# Nanobody substitutions against a DUF86 domain-containing protein

The target is a DUF86 domain-containing protein from Candidatus Collierbacteria.

Target sequence: MNPLDNQIVTRKCSLILLDLTKLETYKNLSINKYVEDDLIQAITERYLEKILTRVIDINYHILTHKHKVIPKDYTDSFDLMLKFDEITEELHKNMRPAAGLRNHLSHEYDTIDPEQIYKGMQNVLKYLHPYLKHIFKNNPEK

Starting nanobody, numbered sequentially along the chain: EVQLVESGGGVVQPGGSLRLSCVASRITYRLVGVAWYRQTPGNQRDWLATILIIDATGYADSVKGRFTVSRDNAKNTVYLQMNSLRPEDTALYYCRDIATGYWGQGTLVTVSS

Folding the sequences together gives this model.
């Protein structure tokens, strides 16, 4: 186990929070304006991909170093976080779909439905703060 | 490039209190996570406390109950309230931006009997 393990979790949370402040500038944008603006779509998709990749990285870090298990895939990482009481059932329910969203964002040639991305972004903006707060509580810095 | 600036250090008697402040030199840089450290001569920097913009806090056992971190989002400022100070709290105090790893220059706290 890395002797700075809990500081690593705190830094990963801070990096997500920094990127989330950028994404928050678009939270009040209407779905109609979002669907019609290719530039905003590209920007928000990039930040979402970075944020969700790092959320999943936090899941993997905690599961592998604290609980000594390796998730089968991104969805399983959220299921295991619930299994080991690292997140609540409510957080699991609302953040588990982030695995699918992350996979969609990585597919370079797929047509991405901007309405699905918009809904995913709004969901992330709503639930990621409570998610990170709960993780920090369960993995305090030493 | 982001620079942090600590302030509020000084000389205080045992049992006294001080409040340290931490700000980013660049107004547009949002402080989302700050950790406080202290360093005595010849020793490494010791972690004291952490605060995230989501109101999550953590404390080292050595200062728990005596030190409190807080933040003012409107001023983009983080505070370290230090109560019941002891001579062994004498040190150079640093804030650190957790996201970037950058340190401030430090502010000296001297607790003298």

All structures and binding changes described here are computational predictions, not experimental observations.

## Step 1: V to S at position 32

With the starting nanobody as the reference, does V to S at position 32 improve, impair or maintain binding? It is predicted to impair it severely.

The binder's V32, in CDR1, rests against S14, L17 and L18 on a target helix. With serine there, no reliable bound arrangement emerges. A small polar side chain probably cannot cover the two leucines as valine does. The reference keeps V32.

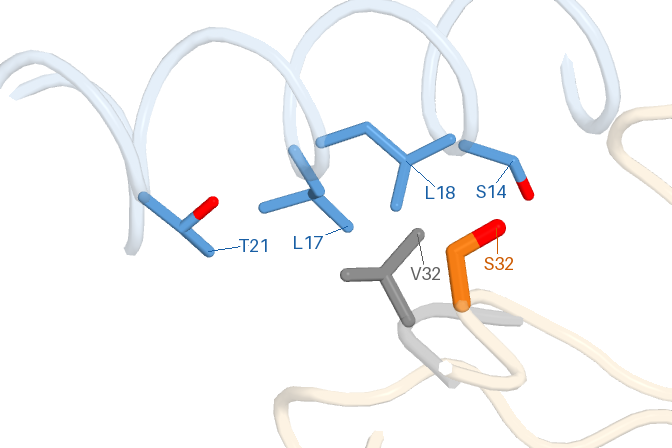
V to S at position 32 near target S14, L17, L18 and T21, with the old side chain gray, the new one orange and target residues blue. Dashes in these pictures mark polar contacts in a single prediction; the discussion ignores those that don't recur across predictions.

## Step 2: Y to S at position 29

Could Y to S at position 29 weaken the interaction with the target? That is unlikely, as predicted binding stays similar.

Y29 in the binder's CDR1 lies against target L18, whereas serine makes no lasting contact. The ring seems dispensable, perhaps because binder V32 also covers L18. With nothing gained, the reference stands.

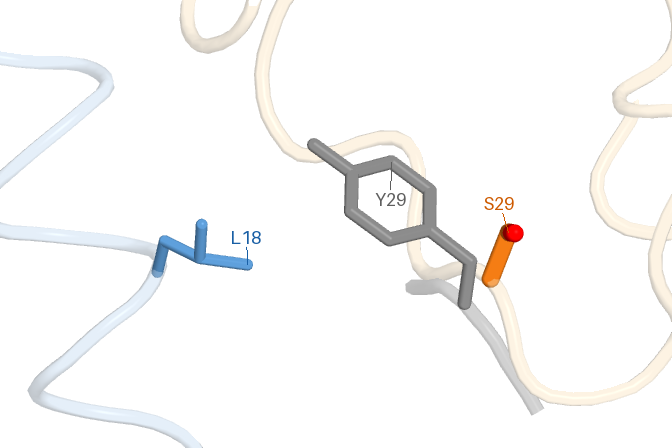
Y to S at position 29, beside target L18.

## Step 3: G to S at position 33 and I to L at position 98

Do G to S at position 33 and I to L at position 98 make this a better binder? No, it is predicted to be about the same.

In CDR1, G33 only grazes target S14, while serine sits against it and forms a hydrogen bond. In CDR3, I98 fits against target T10, R11 and S14, while leucine merely brushes T10 and S14. Elsewhere, binder V32 loses target S14, binder W47 loses its hydrogen bond and packing with target E141, and binder K64 comes near the like-charged target K142. Gains and losses may cancel, and neither substitution is kept.

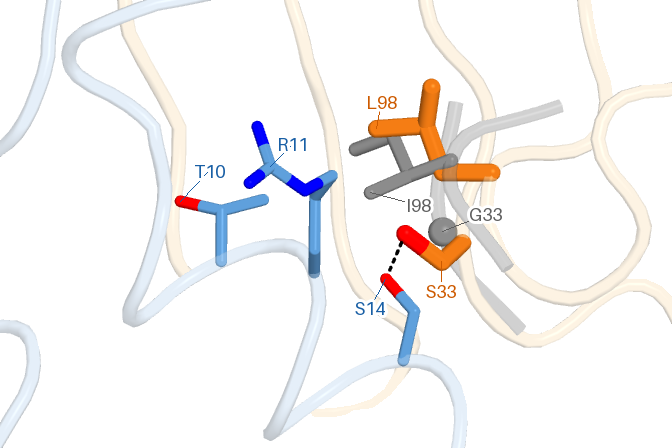
I to L at position 98 and G to S at position 33, with target T10, R11 and S14.

## Step 4: R to N at position 30

Is R to N at position 30 likely to improve, impair or maintain binding? It is expected to maintain it.

Arginine and asparagine both just skim target L18 and T21 from this CDR1 position. Removing the positive charge costs little, which suggests a peripheral residue. The reference retains R30.

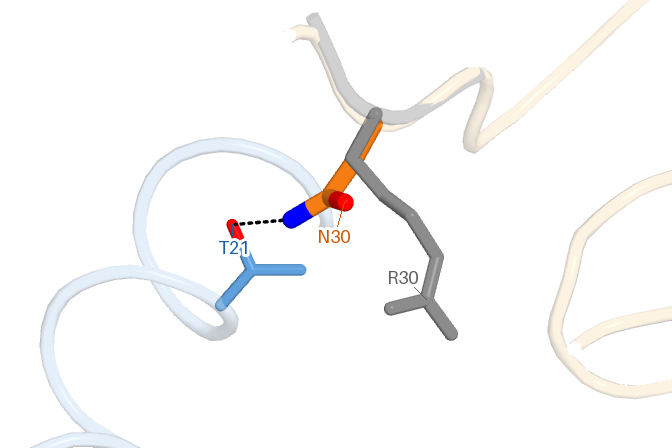
R to N at position 30, near target T21.

## Step 5: I to N at position 54

Could I to N at position 54 weaken the interaction? Yes, it is predicted to weaken it greatly.

The binder's I54, in CDR2, nestles among target L17, H129, L132 and K133, bridging helical segments far apart in sequence. The asparagine variant has no dependable docked structure. Although similar in size, an amide is probably a poor match for a site lined partly by leucines. I54 stays.

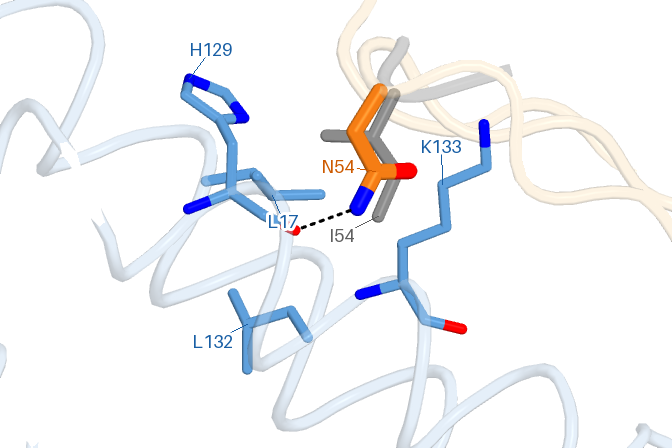
I to N at position 54, with target L17, H129, L132 and K133.

## Step 6: I to P at position 53

Does I to P at position 53 make this a better binder? No, the prediction is for a much worse one.

I53 in the binder's CDR2 leans on target L17, and with proline the complex cannot be placed with confidence. Proline restricts the backbone and lacks an amide hydrogen, so it may distort the loop that presents the neighboring I54. The substitution is dropped.

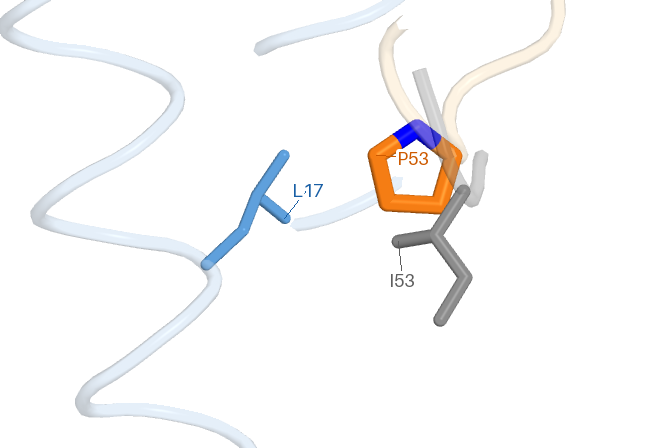
I to P at position 53, beside target L17.

## Step 7: I to V at position 53 and I to L at position 54

Do I to V at position 53 and I to L at position 54 improve, impair or maintain binding? Together they are predicted to impair it sharply.

The binder's original isoleucines both meet target L17, and I54 also reaches target H129, L132 and K133. The variant yields no trustworthy binding mode. Both replacements are hydrophobic, but valine is shorter and leucine branches farther from the backbone, so shape may matter here. This step cannot divide the blame, and neither is adopted.

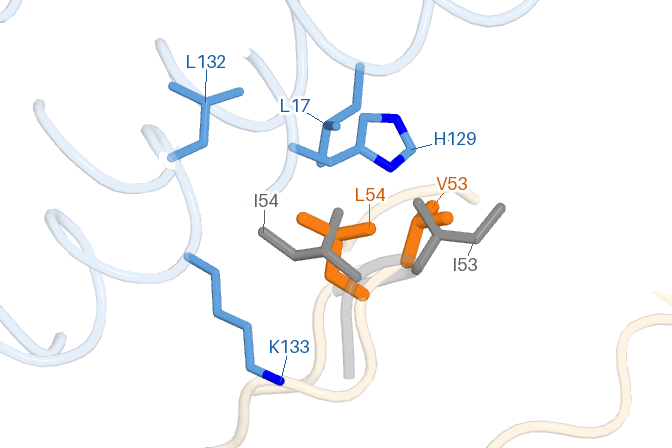
I to V at position 53 and I to L at position 54, with target L17, H129, L132 and K133.

## Step 8: I to R at position 98

Could I to R at position 98 weaken the interaction? That is unlikely, since the model predicts stronger binding.

The binder's I98 lies against target T10, R11 and S14. Arginine keeps the T10 contact, hydrogen-bonds to the backbone of target Q7 and forms a salt bridge with target E141. Its long, positive side chain thus links a target helix to the acidic residue in a nearby loop, which apparently outweighs the loss of binder W47's hydrogen bond to E141. This design becomes the reference.

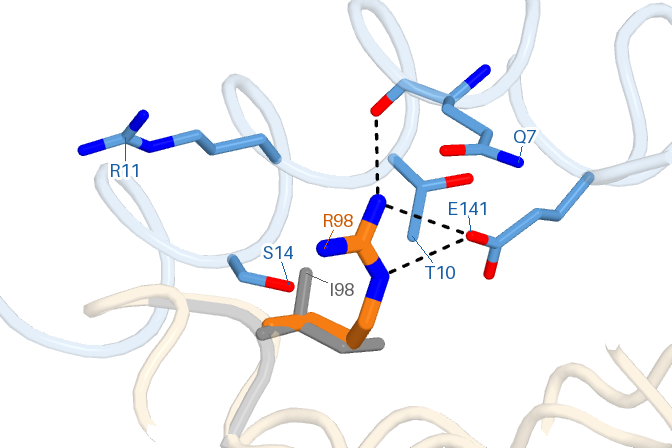
I to R at position 98, with target Q7, T10, R11, S14 and E141.

## Step 9: G to S at position 58

Does G to S at position 58 make this a better binder? Yes, according to the prediction, it does.

G58 in the binder's CDR2 hardly reaches target F136. Serine settles against that ring and hydrogen-bonds to the backbone of target E141. A small hydroxyl-bearing side chain seems to fill spare room while securing the target's loop. S58 joins R98 in the reference.

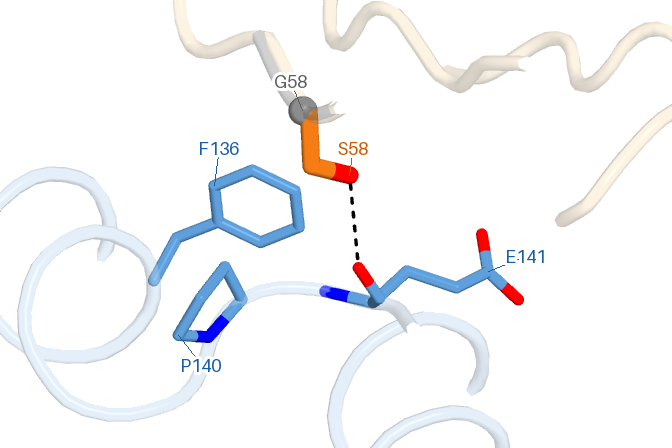
G to S at position 58, with target F136, P140 and E141.

## Step 10: A to F at position 56 and R to W at position 98

Will A to F at position 56 and R to W at position 98 improve, impair or maintain binding? They are expected to impair it heavily.

At CDR2 position 56, phenylalanine contacts target F136 just as alanine does. Tryptophan at 98 lies against target Q7 and T10 but gives up arginine's hydrogen bond and salt bridge. Packing is also lost between binder T50 and target E141, binder L52 and target L17, and binder S58 and target F136. Lost charge pairing and added bulk could both contribute. The reference is unchanged.

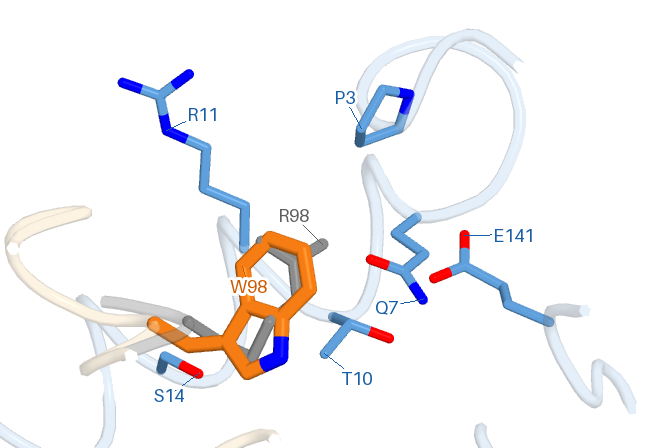
R to W at position 98, with target P3, Q7, T10, R11, S14 and E141.

## Step 11: A to D at position 35 and I to V at position 53

Could A to D at position 35 and I to V at position 53 weaken the interaction? Yes, a large loss is predicted.

In the reference, binder A35 in CDR1 lightly touches target E141, and binder I53 meets target L17. No convincing complex is found for the variant. Aspartate would put a negative charge near E141, and valine could loosen the fit at L17, but neither is tested alone. Both are discarded.

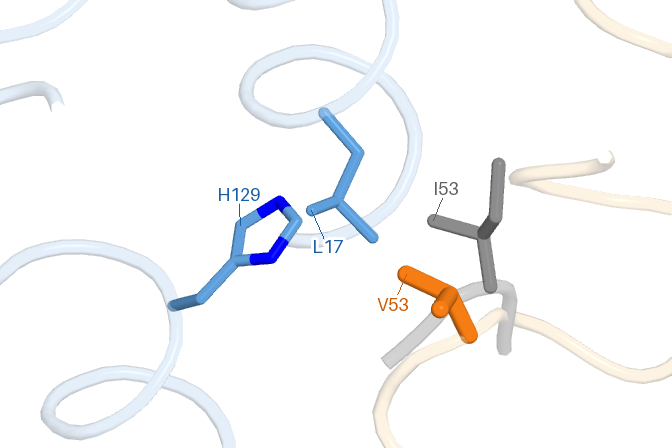
I to V at position 53, with target L17 and H129.

## Step 12: D to L at position 55 and A to Q at position 99

Do D to L at position 55 and A to Q at position 99 make this a better binder? No, it is modelled as far worse.

D55 in the binder's CDR2 has a faint contact with target K133, while leucine holds no consistent contact. In CDR3, A99 sits against target S14, whereas glutamine meets target L18, and binder Y29 loses L18. Removing an acid near a lysine may hurt, as may crowding the helix with a longer side chain, though these contacts leave the size of the drop unexplained. Neither substitution is carried forward.

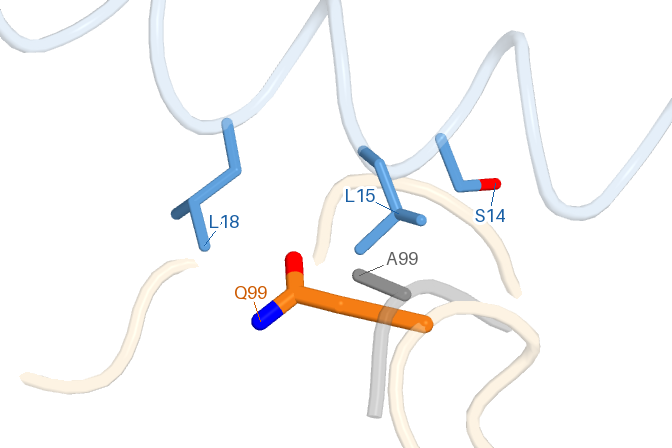
A to Q at position 99, with target S14, L15 and L18.

## Step 13: I to Q at position 53

Does I to Q at position 53 improve, impair or maintain binding? The prediction is that it roughly maintains it.

Glutamine trades isoleucine's packing against target L17 for glancing contacts with target L17, T21 and H129, and binder L52 also loses L17. Position 53 therefore seems not to require a hydrophobic side chain, which supports a backbone explanation for the proline result. The reference keeps I53.

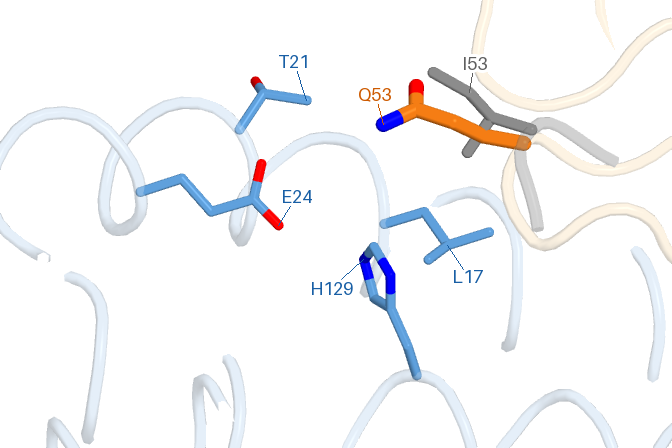
I to Q at position 53, with target L17, T21, E24 and H129.

## Step 14: I to Y at position 54 and D to S at position 55

Could I to Y at position 54 and D to S at position 55 weaken the interaction? Yes, they are expected to weaken it substantially.

Tyrosine lies against target H129 and hydrogen-bonds to it, but loses isoleucine's contacts with target L17, L132 and K133. Serine does not sustain aspartate's light touch on K133. Binder T50 no longer packs against target E141, and binder S58 loses its hydrogen bond to that residue's backbone. The ring may be too large for the site, although the change at 55 could share the blame. The reference stands.

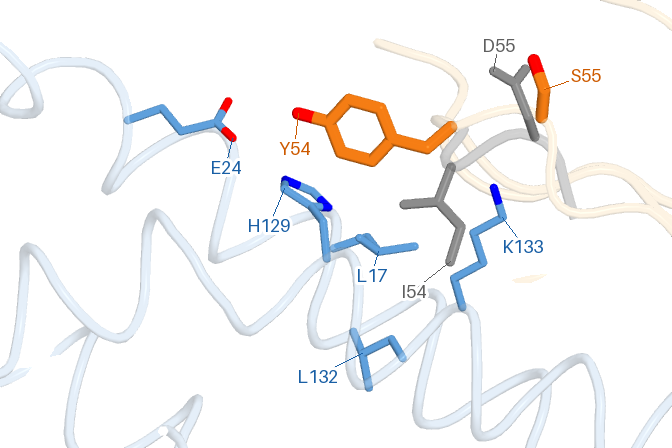
I to Y at position 54 and D to S at position 55, with target L17, E24, H129, L132 and K133.

## Step 15: I to L at position 54

Does I to L at position 54, on its own, make this a better binder? No, it is predicted to make a much worse one.

Where the binder's isoleucine engages target L17, H129, L132 and K133, leucine finds no stable contact. The two are isomers, so the site appears to select for shape as well as hydrophobicity. This substitution may be enough to explain step 7. I54 is retained.

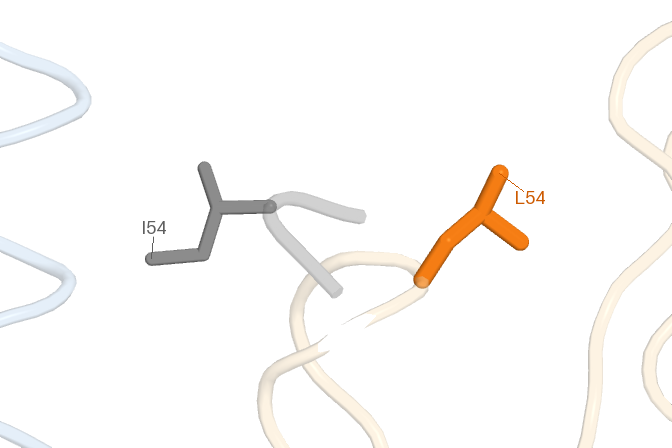
I to L at position 54, with the old binder laid onto the new pose and no target residue near enough to draw.

## Step 16: T to Y at position 57 and T to N at position 100

Do T to Y at position 57 and T to N at position 100 improve, impair or maintain binding? They are predicted to improve it.

At CDR2 position 57, tyrosine only grazes target F136, as threonine does. In CDR3, T100 has no persistent contact, while asparagine brushes target L15 and L18, and the neighboring binder A99 gains packing against L15. CDR3 may sit more snugly on the helix, but the new contacts are modest and neither substitution can be credited alone. Both enter the reference.

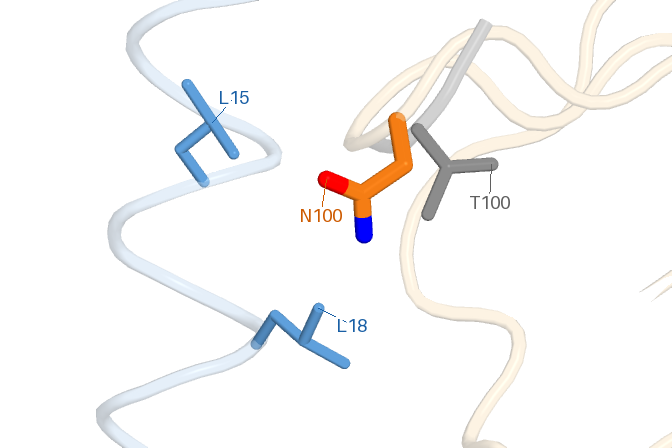
T to N at position 100, with target L15 and L18.

## Step 17: I to L at position 54 and R to H at position 98

Could I to L at position 54 and R to H at position 98 weaken the interaction? Yes, the predicted weakening is severe.

The reference has I54 seated among target L17, H129, L132 and K133, and R98 engaging target Q7, T10 and E141. The variant gives no credible bound structure. Histidine is shorter than arginine and mostly neutral, so it is unlikely to keep the salt bridge. However, leucine at 54 is already very damaging alone in step 15, so histidine's share is unknown. Neither is kept.

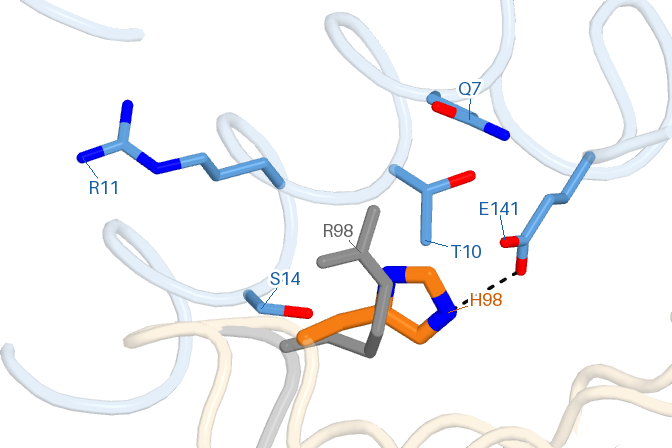
R to H at position 98, with target Q7, T10, R11, S14 and E141.

## The final design

The best design is the reference from step 16, carrying T to Y at position 57, G to S at position 58, I to R at position 98 and T to N at position 100. It is predicted to bind far better than the starting nanobody, and its interface is modelled with confidence.

Final sequence: EVQLVESGGGVVQPGGSLRLSCVASRITYRLVGVAWYRQTPGNQRDWLATILIIDAYSYADSVKGRFTVSRDNAKNTVYLQMNSLRPEDTALYYCRDRANGYWGQGTLVTVSS

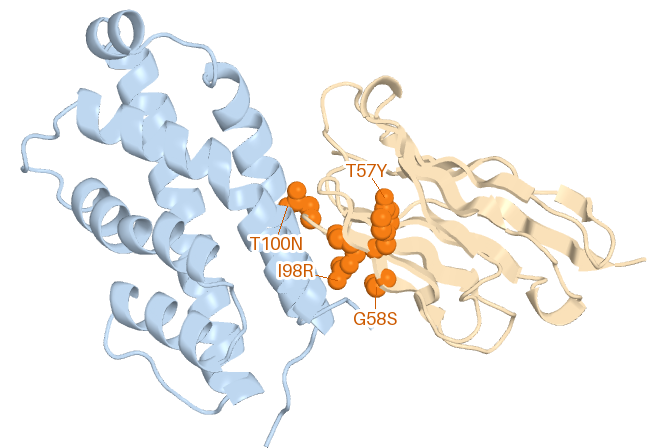
The whole final complex, with the target pale blue, the binder pale orange and side chains that differ from the start as orange spheres.

## What this target wants from a binder

The predictions favor close hydrophobic fits on the target's helices, with binder V32 over target S14, L17 and L18, and binder I54 among target L17, H129, L132 and K133. Binder L52 and A56 cover target F136, and binder A99 lies along target S14, L15 and L18.

Around target E141, they favor polar partners: the binder's long, positive R98 for a salt bridge and its small S58 for a backbone hydrogen bond, alongside T50 and framework W47. Binder Y57 and N100 are favored as a pair, while positions 29 and 30 tolerate the smaller polar residues tried and position 53 accepts glutamine.

The predictions argue against serine at 32, proline at 53 and every replacement tried at 54, even leucine. An acid at 35, valine at 53, replacements for D55, bulkier residues at 56 or 99, and rings at 98 also call for caution, though each fares poorly only as part of a pair and is never tested alone.